# Shaping a minibinder for a GIY-YIG nuclease family protein

The target is a GIY-YIG nuclease family protein from Bacteroidaceae, possibly a single domain of it. Its binding site combines an exposed strand, neighboring loops and helices bearing both hydrophobic and charged side chains.

Target sequence: MFDLLNKYPNNGSFEFKSTDSLSNVCNAPKNKSGVYIVYAVKGHTKYLIYIGCSGLEDNGEIKLRKGGMCGRLVNGKQFEKARKHSWSNKVIEKSLDNLVIEWWDTEDDFPEIVEFCLILEYILVNKRLSEWNTILSLKESLRSQCENFIQDNNIQALMN

The binder is a 78-residue minibinder, starting from this sequence: SERKRELKAYVDRVIEVIQEMAEEYVIDLEVDGDGGPSPNTLYTLRGRPLEEDDEELKRESRKDVVKFFKKFYPRVLN

Predicted structure:
């Protein structure tokens, strides 16, 4: 559980099996930006496999993606294709039972910054990469705002 | 100040943890942009499995972690 996300009351979750239509099962908002966490489920094991976001910074503001978080999840590319196609293939390829997706509307906070902090917390706790993520990414335009966000939200205290 | 010392301690801790990942991953700093920094320049620390126990690759990975965080916290690390 990521304590940082407790500040965001508009959140939800859904499951995705290889036989599902991602468009039909995705309940993320179509008009909000934010972050999402993907868990892979196989047997009695559930493990975090991906952290992502929707609503990239553009000229100092959050640019709402077409279709919001739902649009990013369903139509965004991962593994060379839109997720509505590539996630079914991955679930089959990895012999998973399903994915569980949790999402958070991050309000006025930049989704890229929240995502960065979540990935950082995962790394500090687990000392490894999640399977589908890079280690860390940050745009030059967000560097000082990210530092401010960490200080304003007391992120440096999370490991205590 | 106390707050600045706490931030530096946190950043040092973050660097240490990610540098320890160089025992299992080759870590590279990628810069997506050209000619010099712009608002849209993307800095990415990318990891891939370390296939051989190679001390030079581990050393280079550790350097790239520091380079990334110098962009993140220039006032603390520089």
């Amino acid at each position: 559980m990521f304590d940082l996300l407790n500040k965001y009351p508009n959140n939800g979750s859904f499951e995705f099996k290889s036989t599902d239509s991602l468009s039909n099962v995705c309940n993320a908002p179509k008009n909000k930006s934010g972050v999402y966490i993907v868990y892979a489920v196989k047997g009695h094991t559930k493990y975090l496999i991906y952290i992502g976001c929707s609503g990239l910074e553009d000229n100092g503001e959050i640019k709402l993606r077409k279709g919001g978080m739902c649009g990013r999840l369903v139509n965004g590319k991962q593994f060379e294709k839109a997720r509505k196609h590539s996630w079914s293939n991955k679930v089959i390829e990895k012999s998973l039972d399903n994915l569980v997706i949790e999402w958070w509307d991050t309000e006025d906070d930049f989704p890229e910054i929240v995502e960065f902090c979540l990935i950082l917390e995962y790394i500090l706790v687990n000392k490894r990469l999640s399977e589908w993520n890079t280690i860390l990414s940050l745009k030059e335009s967000l560097r000082s705002q990210c530092e401010n966000f960490i200080q304003d939200n007391n992120i440096q205290a999370l490991m205590n | 100040s106390e707050r600045k010392r706490e931030l530096k301690a946190y950043v040092d801790r973050v660097i240490e943890v990610i540098q320890e990942m160089a025992e299992e991953y080759v870590i590279d700093l990628e810069v997506d942009g050209d000619g010099g920094p712009s608002p849209n320049t993307l800095y990415t620390l990318r990891g891939r499995p370390l296939e051989e126990d190679d001390e030079e690759l581990k050393r280079e990975s550790r350097k790239d972690v520091v380079k990334f965080f110098k962009k993140f916290y220039p006032r603390v690390l520089n």

All structures here are computer models, and every binding effect is predicted from them rather than measured. Each mutant is made from, and compared with, the current lead, meaning the best design so far. The starting design holds that role first.

## 1. p.Tyr43Trp

Should p.Tyr43Trp be a priority when choosing binders to make? No, predicted binding falls sharply. Tyr43, in the binder's second strand, pairs its backbone with target Leu138, and both hydrogen-bonds to and rests against target Glu140. With tryptophan, no reliable bound arrangement emerges, perhaps because the larger ring does not fit beside the paired strands.

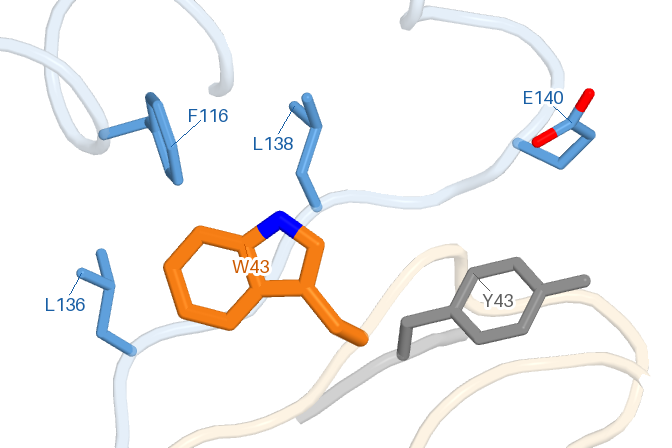
Close-up of p.Tyr43Trp, with the old side chain gray, the new one orange, and target Phe116, Leu136, Leu138 and Glu140 blue. These views use one predicted model apiece and draw its polar contacts as dashes; the description keeps to bonds found in a majority of the models.

## 2. p.Pro39Asp

Does binding go down after p.Pro39Asp? No, it is predicted to stay level. The backbone of binder loop residue Pro39 hydrogen-bonds to target Ser141. Aspartate loses part of that bonding but keeps the backbone-to-backbone link, which may be all this loop needs.

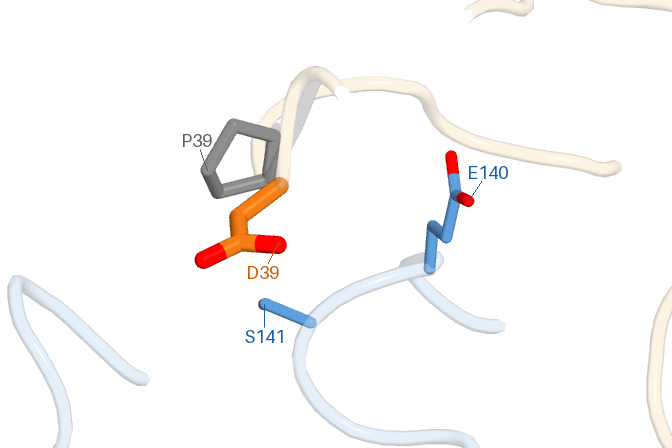
The p.Pro39Asp change beside target Glu140 and Ser141.

## 3. p.Leu42Asp

What is the binding verdict on p.Leu42Asp? Indifferent, with no real shift predicted. In the binder's second strand, Leu42 lies against target Leu138 and Lys139. Aspartate keeps the Lys139 contact and trades Leu138 for a hydrogen bond to target Ser137, while binder Pro39 settles against target Ser141. The gains plausibly offset the loss.

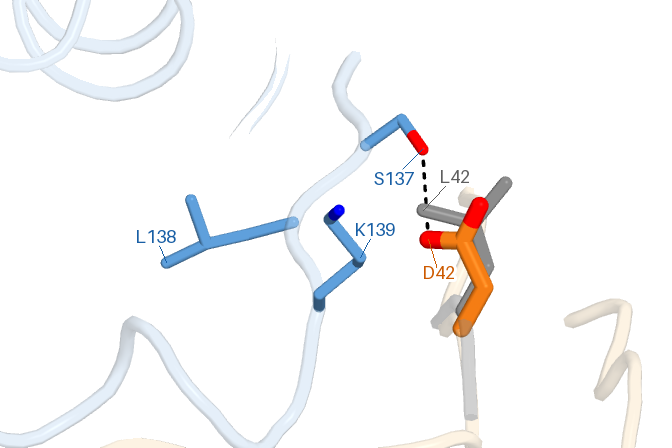
The p.Leu42Asp change with target Ser137, Leu138 and Lys139.

## 4. p.Tyr73Leu

Does p.Tyr73Leu push affinity up or down? Neither, according to the prediction. Leucine leans on target Glu147 from this binder loop just as tyrosine does, so that contact seems not to require a ring. Elsewhere, binder Arg3 loses its hydrogen bond to target Gln151 at no evident cost.

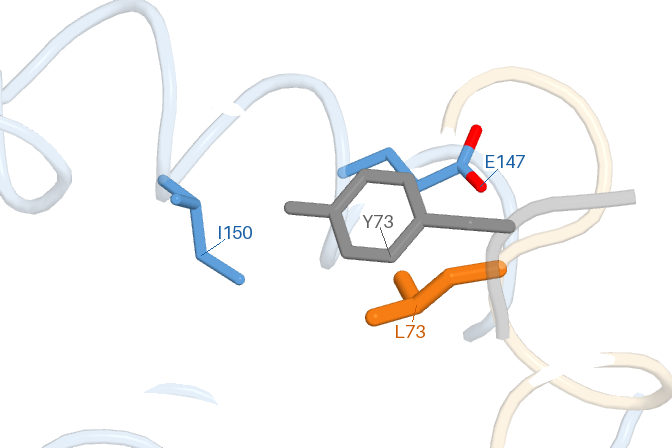
The p.Tyr73Leu change near target Glu147 and Ile150.

## 5. p.Ile27Gln

How does p.Ile27Gln rate as a modification? Most likely harmful, with a large predicted loss of binding. Ile27, in the binder's first strand, makes a hydrophobic contact with target Ile135, and the mutant cannot be placed on the target with confidence. A polar amide may suit that surface poorly, or it may unsettle the binder's own fold.

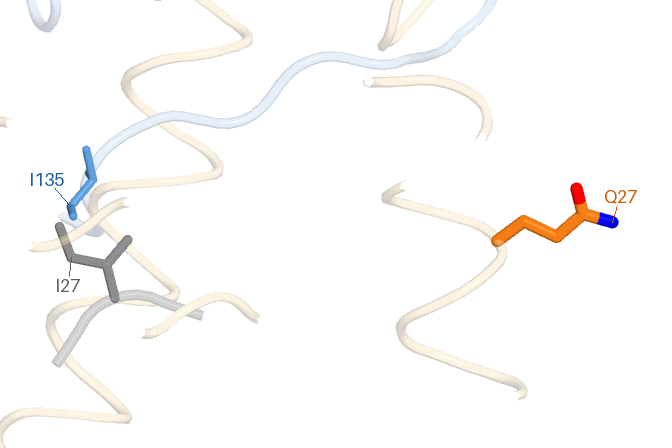
The p.Ile27Gln mutant laid onto the current lead's pose, beside target Ile135.

## 6. p.Arg3Thr

Is p.Arg3Thr better, worse or the same as the current lead? About the same in predicted binding. Arg3, in the binder's first helix, hydrogen-bonds to the backbone of target Gln151, whereas the shorter threonine only grazes that residue. As mutant 4 also suggests, this bond appears dispensable.

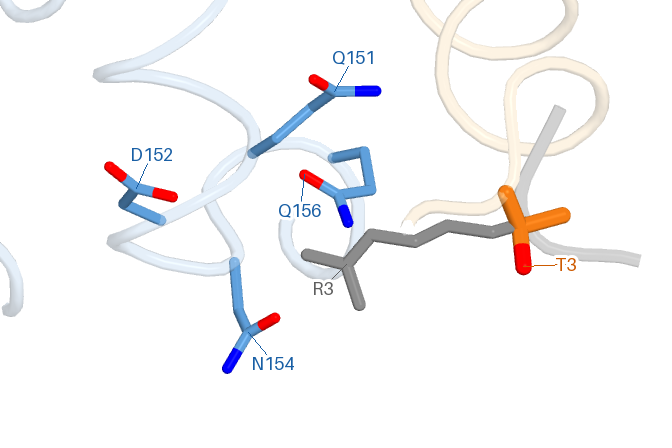
The p.Arg3Thr change with target Gln151, Asp152, Asn154 and Gln156.

## 7. p.Tyr10Arg/p.Thr41Asp

Does p.Tyr10Arg/p.Thr41Asp deserve priority? No, predicted binding falls. From the binder's first helix, Tyr10 nestles among target Leu120, Leu124, Ile150, Ile155 and Gln156, but arginine contacts Leu158 instead. In the binder's loop, Asp41 keeps threonine's backbone bond to target Glu140, while binder Arg3 loses its bond to target Gln151. Vacating the mostly hydrophobic patch is a likely cause, though neither change is tested alone.

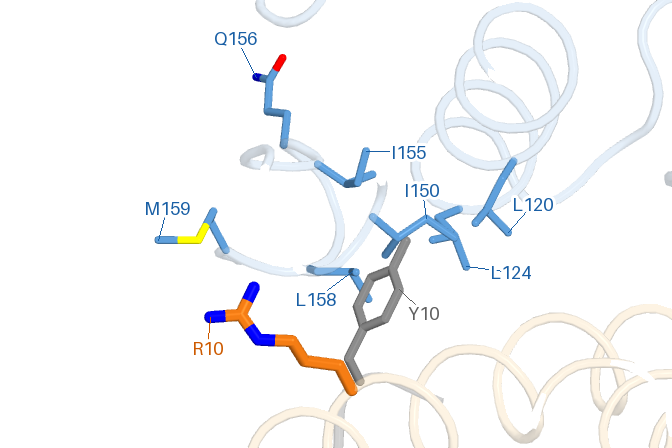
The p.Tyr10Arg change among target Leu120, Leu124, Ile150, Ile155, Gln156 and Leu158.

## 8. p.Leu7Tyr

After p.Leu7Tyr, does binding drop? Yes, it is predicted to drop steeply. Leu7, in the binder's first helix, sits against target Gln151, and the tyrosine mutant finds no convincing docked position. The space between these helices may be too tight for a long, rigid aromatic side chain.

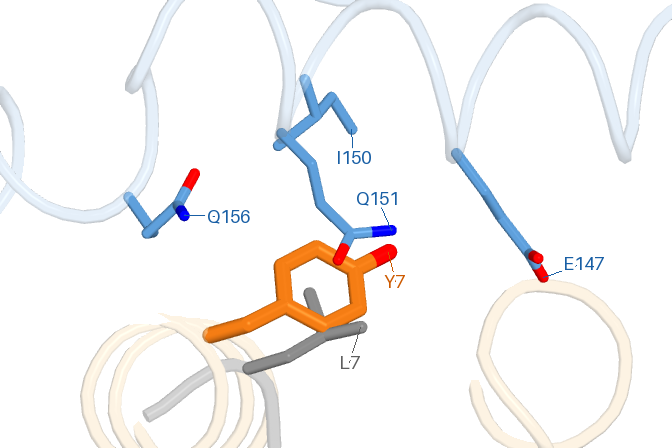
The p.Leu7Tyr change facing target Glu147, Ile150, Gln151 and Gln156.

## 9. p.Pro74Thr

What is the verdict on p.Pro74Thr? Unfavorable, with much weaker binding expected. Binder Pro74 only brushes target Arg143, yet threonine leaves the complex without a dependable model. The contacts do not explain so large an effect. Proline's rigidity may help shape the loop after the binder's second helix.

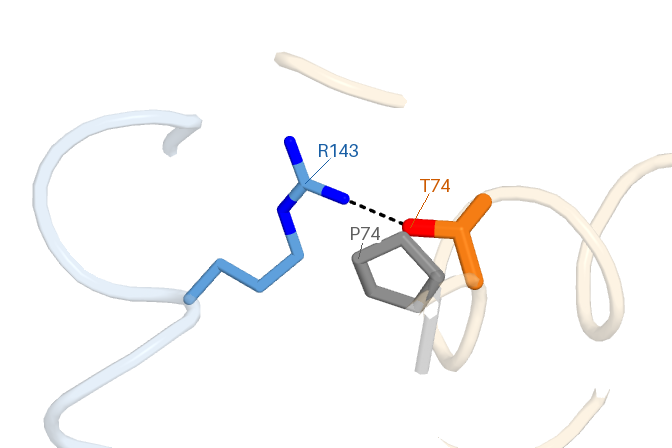
The p.Pro74Thr change next to target Arg143.

## 10. p.Tyr43Ser

Which way does p.Tyr43Ser move affinity? In neither direction, the prediction suggests. Serine gives up tyrosine's hydrogen bond and packing with target Glu140 but preserves the backbone pairing with target Leu138. Read alongside mutant 1, this implies that binder position 43 can shrink more easily than it can grow.

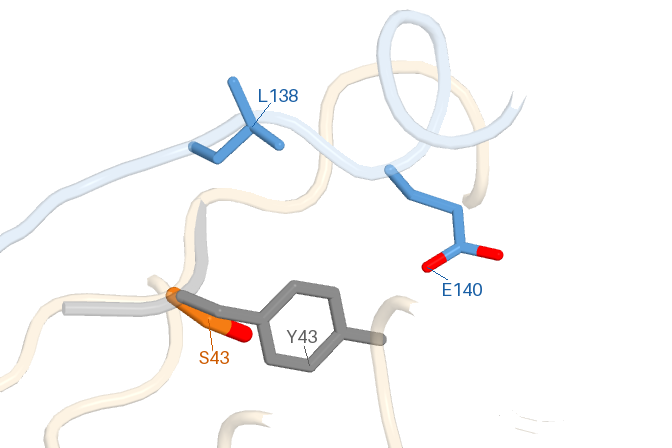
The p.Tyr43Ser change beside target Leu138 and Glu140.

## 11. p.Met21Ile

How should we rate p.Met21Ile? Most likely neutral, as computed binding hardly moves. At this position in the binder's first helix, both side chains lie against target Lys127, Arg128 and Leu129. One medium-sized hydrophobic residue apparently serves as well as the other.

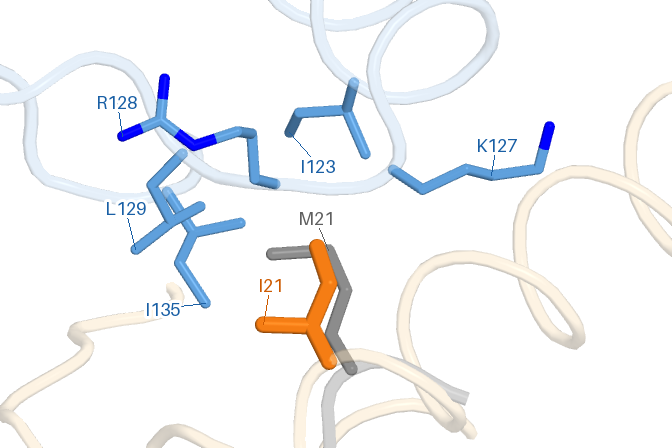
The p.Met21Ile change with target Ile123, Lys127, Arg128, Leu129 and Ile135.

## 12. p.Phe72Asp

Does p.Phe72Asp bind better, worse or the same as the current lead? Far worse, by prediction. Phe72, in the binder's second helix, fits against target Phe116, Leu138 and Cys146. Aspartate yields no trustworthy complex, probably because burying a charge among nonpolar side chains is costly. The starting design remains the current lead.

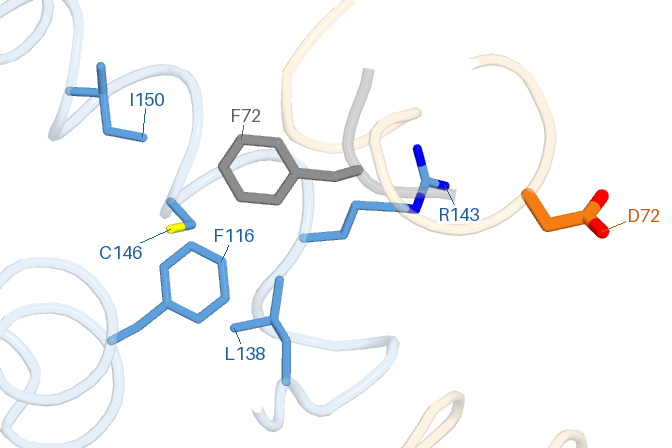
The p.Phe72Asp mutant laid onto the current lead's pose, near target Phe116, Leu138 and Cys146.

## 13. p.Leu42Val/p.Phe72Val

Should we prioritize p.Leu42Val/p.Phe72Val? Yes, predicted binding rises, and both changes pass into the current lead. Binder Val42 only skims target Ser137, Leu138 and Lys139, giving up leucine's closer packing. Binder Val72 keeps target Leu138 but lets go of Phe116 and Cys146, while binder Tyr73 gains target Ile150.

Smaller side chains might let the surfaces settle differently, but the contacts offer no clear explanation, and neither change can be credited alone.

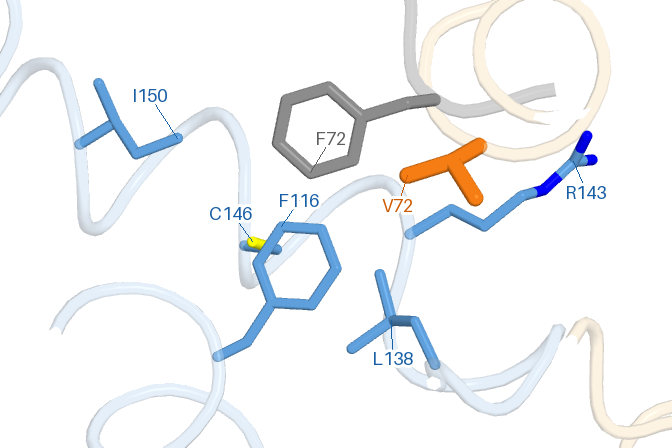
The p.Phe72Val change with target Phe116, Leu138, Arg143, Cys146 and Ile150.

## 14. p.Tyr73Phe

Is binding reduced by p.Tyr73Phe? No, it is predicted to go up, and this mutant becomes the current lead. Before the change, binder Tyr73 rests on target Ile150. Phenylalanine also reaches target Phe116, Cys146 and Glu147, and binder Tyr10 regains contact with target Leu120.

Without its hydroxyl, the ring may sit more comfortably on the hydrophobic surface that binder Phe72 used to cover. The leucine in mutant 4 still has Phe72 beside it, so the two results are not directly comparable.

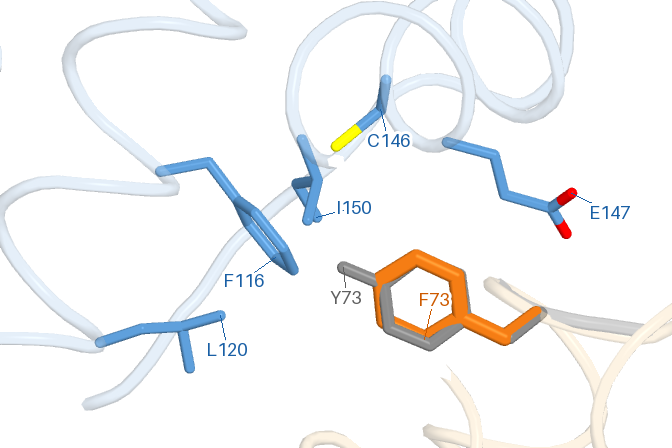
The p.Tyr73Phe change among target Phe116, Leu120, Cys146, Glu147 and Ile150.

## 15. p.Ile18Leu

What verdict does p.Ile18Leu earn? An indifferent one: modelled binding is about the same, so Ile18 stays. Either isomer contacts target Ile123 from the binder's first helix. Binder Val76 picks up target Glu147 while binder Val17 loses target Leu124, which looks like an even trade.

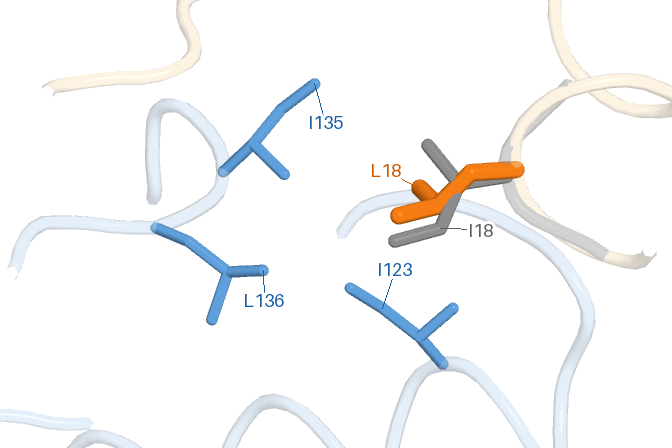
The p.Ile18Leu change near target Ile123, Ile135 and Leu136.

## 16. p.Gly47Phe

Would you expect p.Gly47Phe to push affinity up or down? The prediction is up, and the change joins the current lead. Gly47, in the binder's second strand, scarcely reaches target Leu129 and Ile135. Phenylalanine presses against Leu129 and adds a backbone hydrogen bond with target Thr134.

Nearby, binder Thr44 and Arg46 gain packing against target Ile135, as does binder Leu45 against target Leu136. In exchange, binder Met21 and Tyr25 stop packing against Leu129, and binder Ile27 leaves Ile135. The benefit may come from longer, snugger strand pairing.

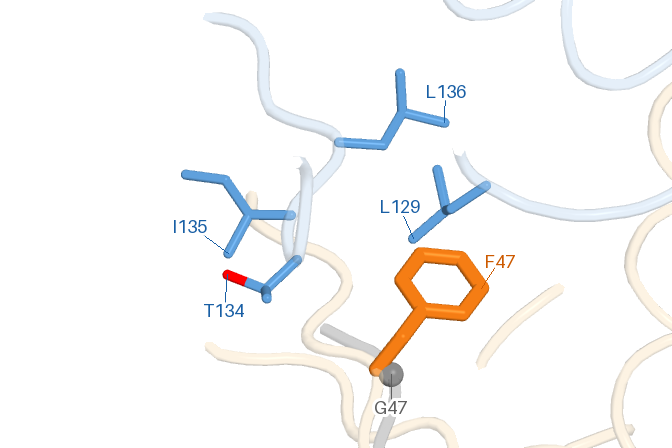
The p.Gly47Phe change with target Leu129, Thr134, Ile135 and Leu136.

## The resulting design

The best design overall carries p.Leu42Val/p.Gly47Phe/p.Phe72Val/p.Tyr73Phe. It is predicted to bind far better than the start, and its interface is modelled with confidence.

Its sequence is: SERKRELKAYVDRVIEVIQEMAEEYVIDLEVDGDGGPSPNTVYTLRFRPLEEDDEELKRESRKDVVKFFKKVFPRVLN

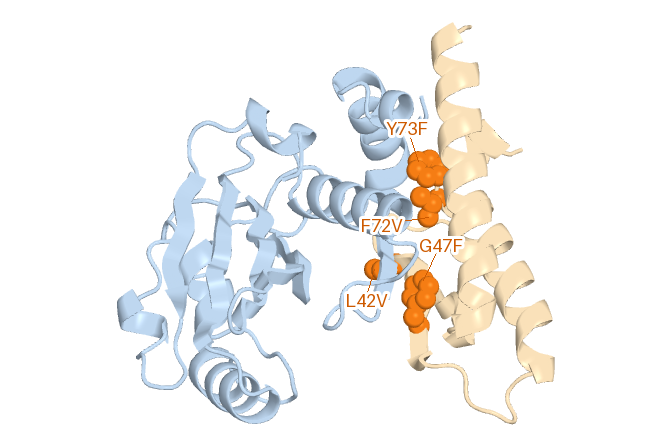
The whole final complex, with the target pale blue, the binder pale orange and side chains that differ from the start as orange spheres.

## What this target wants from a binder

Along the target's exposed strand and its flanking residues, the predictions favor backbone pairing. Binder positions 39, 41, 43, 45 and 47 bond to target Ser141, Glu140, Leu138, Leu136 and Thr134, respectively. Side chains here have some freedom, with aspartate tolerated at 39 or 42 and serine at 43. At 47, phenylalanine covering target Leu129 is preferred to glycine.

Against the target's helices, the predictions favor hydrophobic side chains of fitting size. These include binder Leu7, Tyr10 in the patch around target Leu120 and Leu124, isoleucine or leucine at 18, and methionine or isoleucine at 21. They also favor binder Phe73 reaching target Phe116, Cys146 and Ile150, in a design with valines at 42 and 72.

The predictions argue against extra bulk such as tyrosine at binder position 7 or tryptophan at 43, and against glutamine at 27, aspartate at 72 and threonine in place of Pro74. Arginine at 10 is probably also best avoided, although that evidence comes from a double mutant.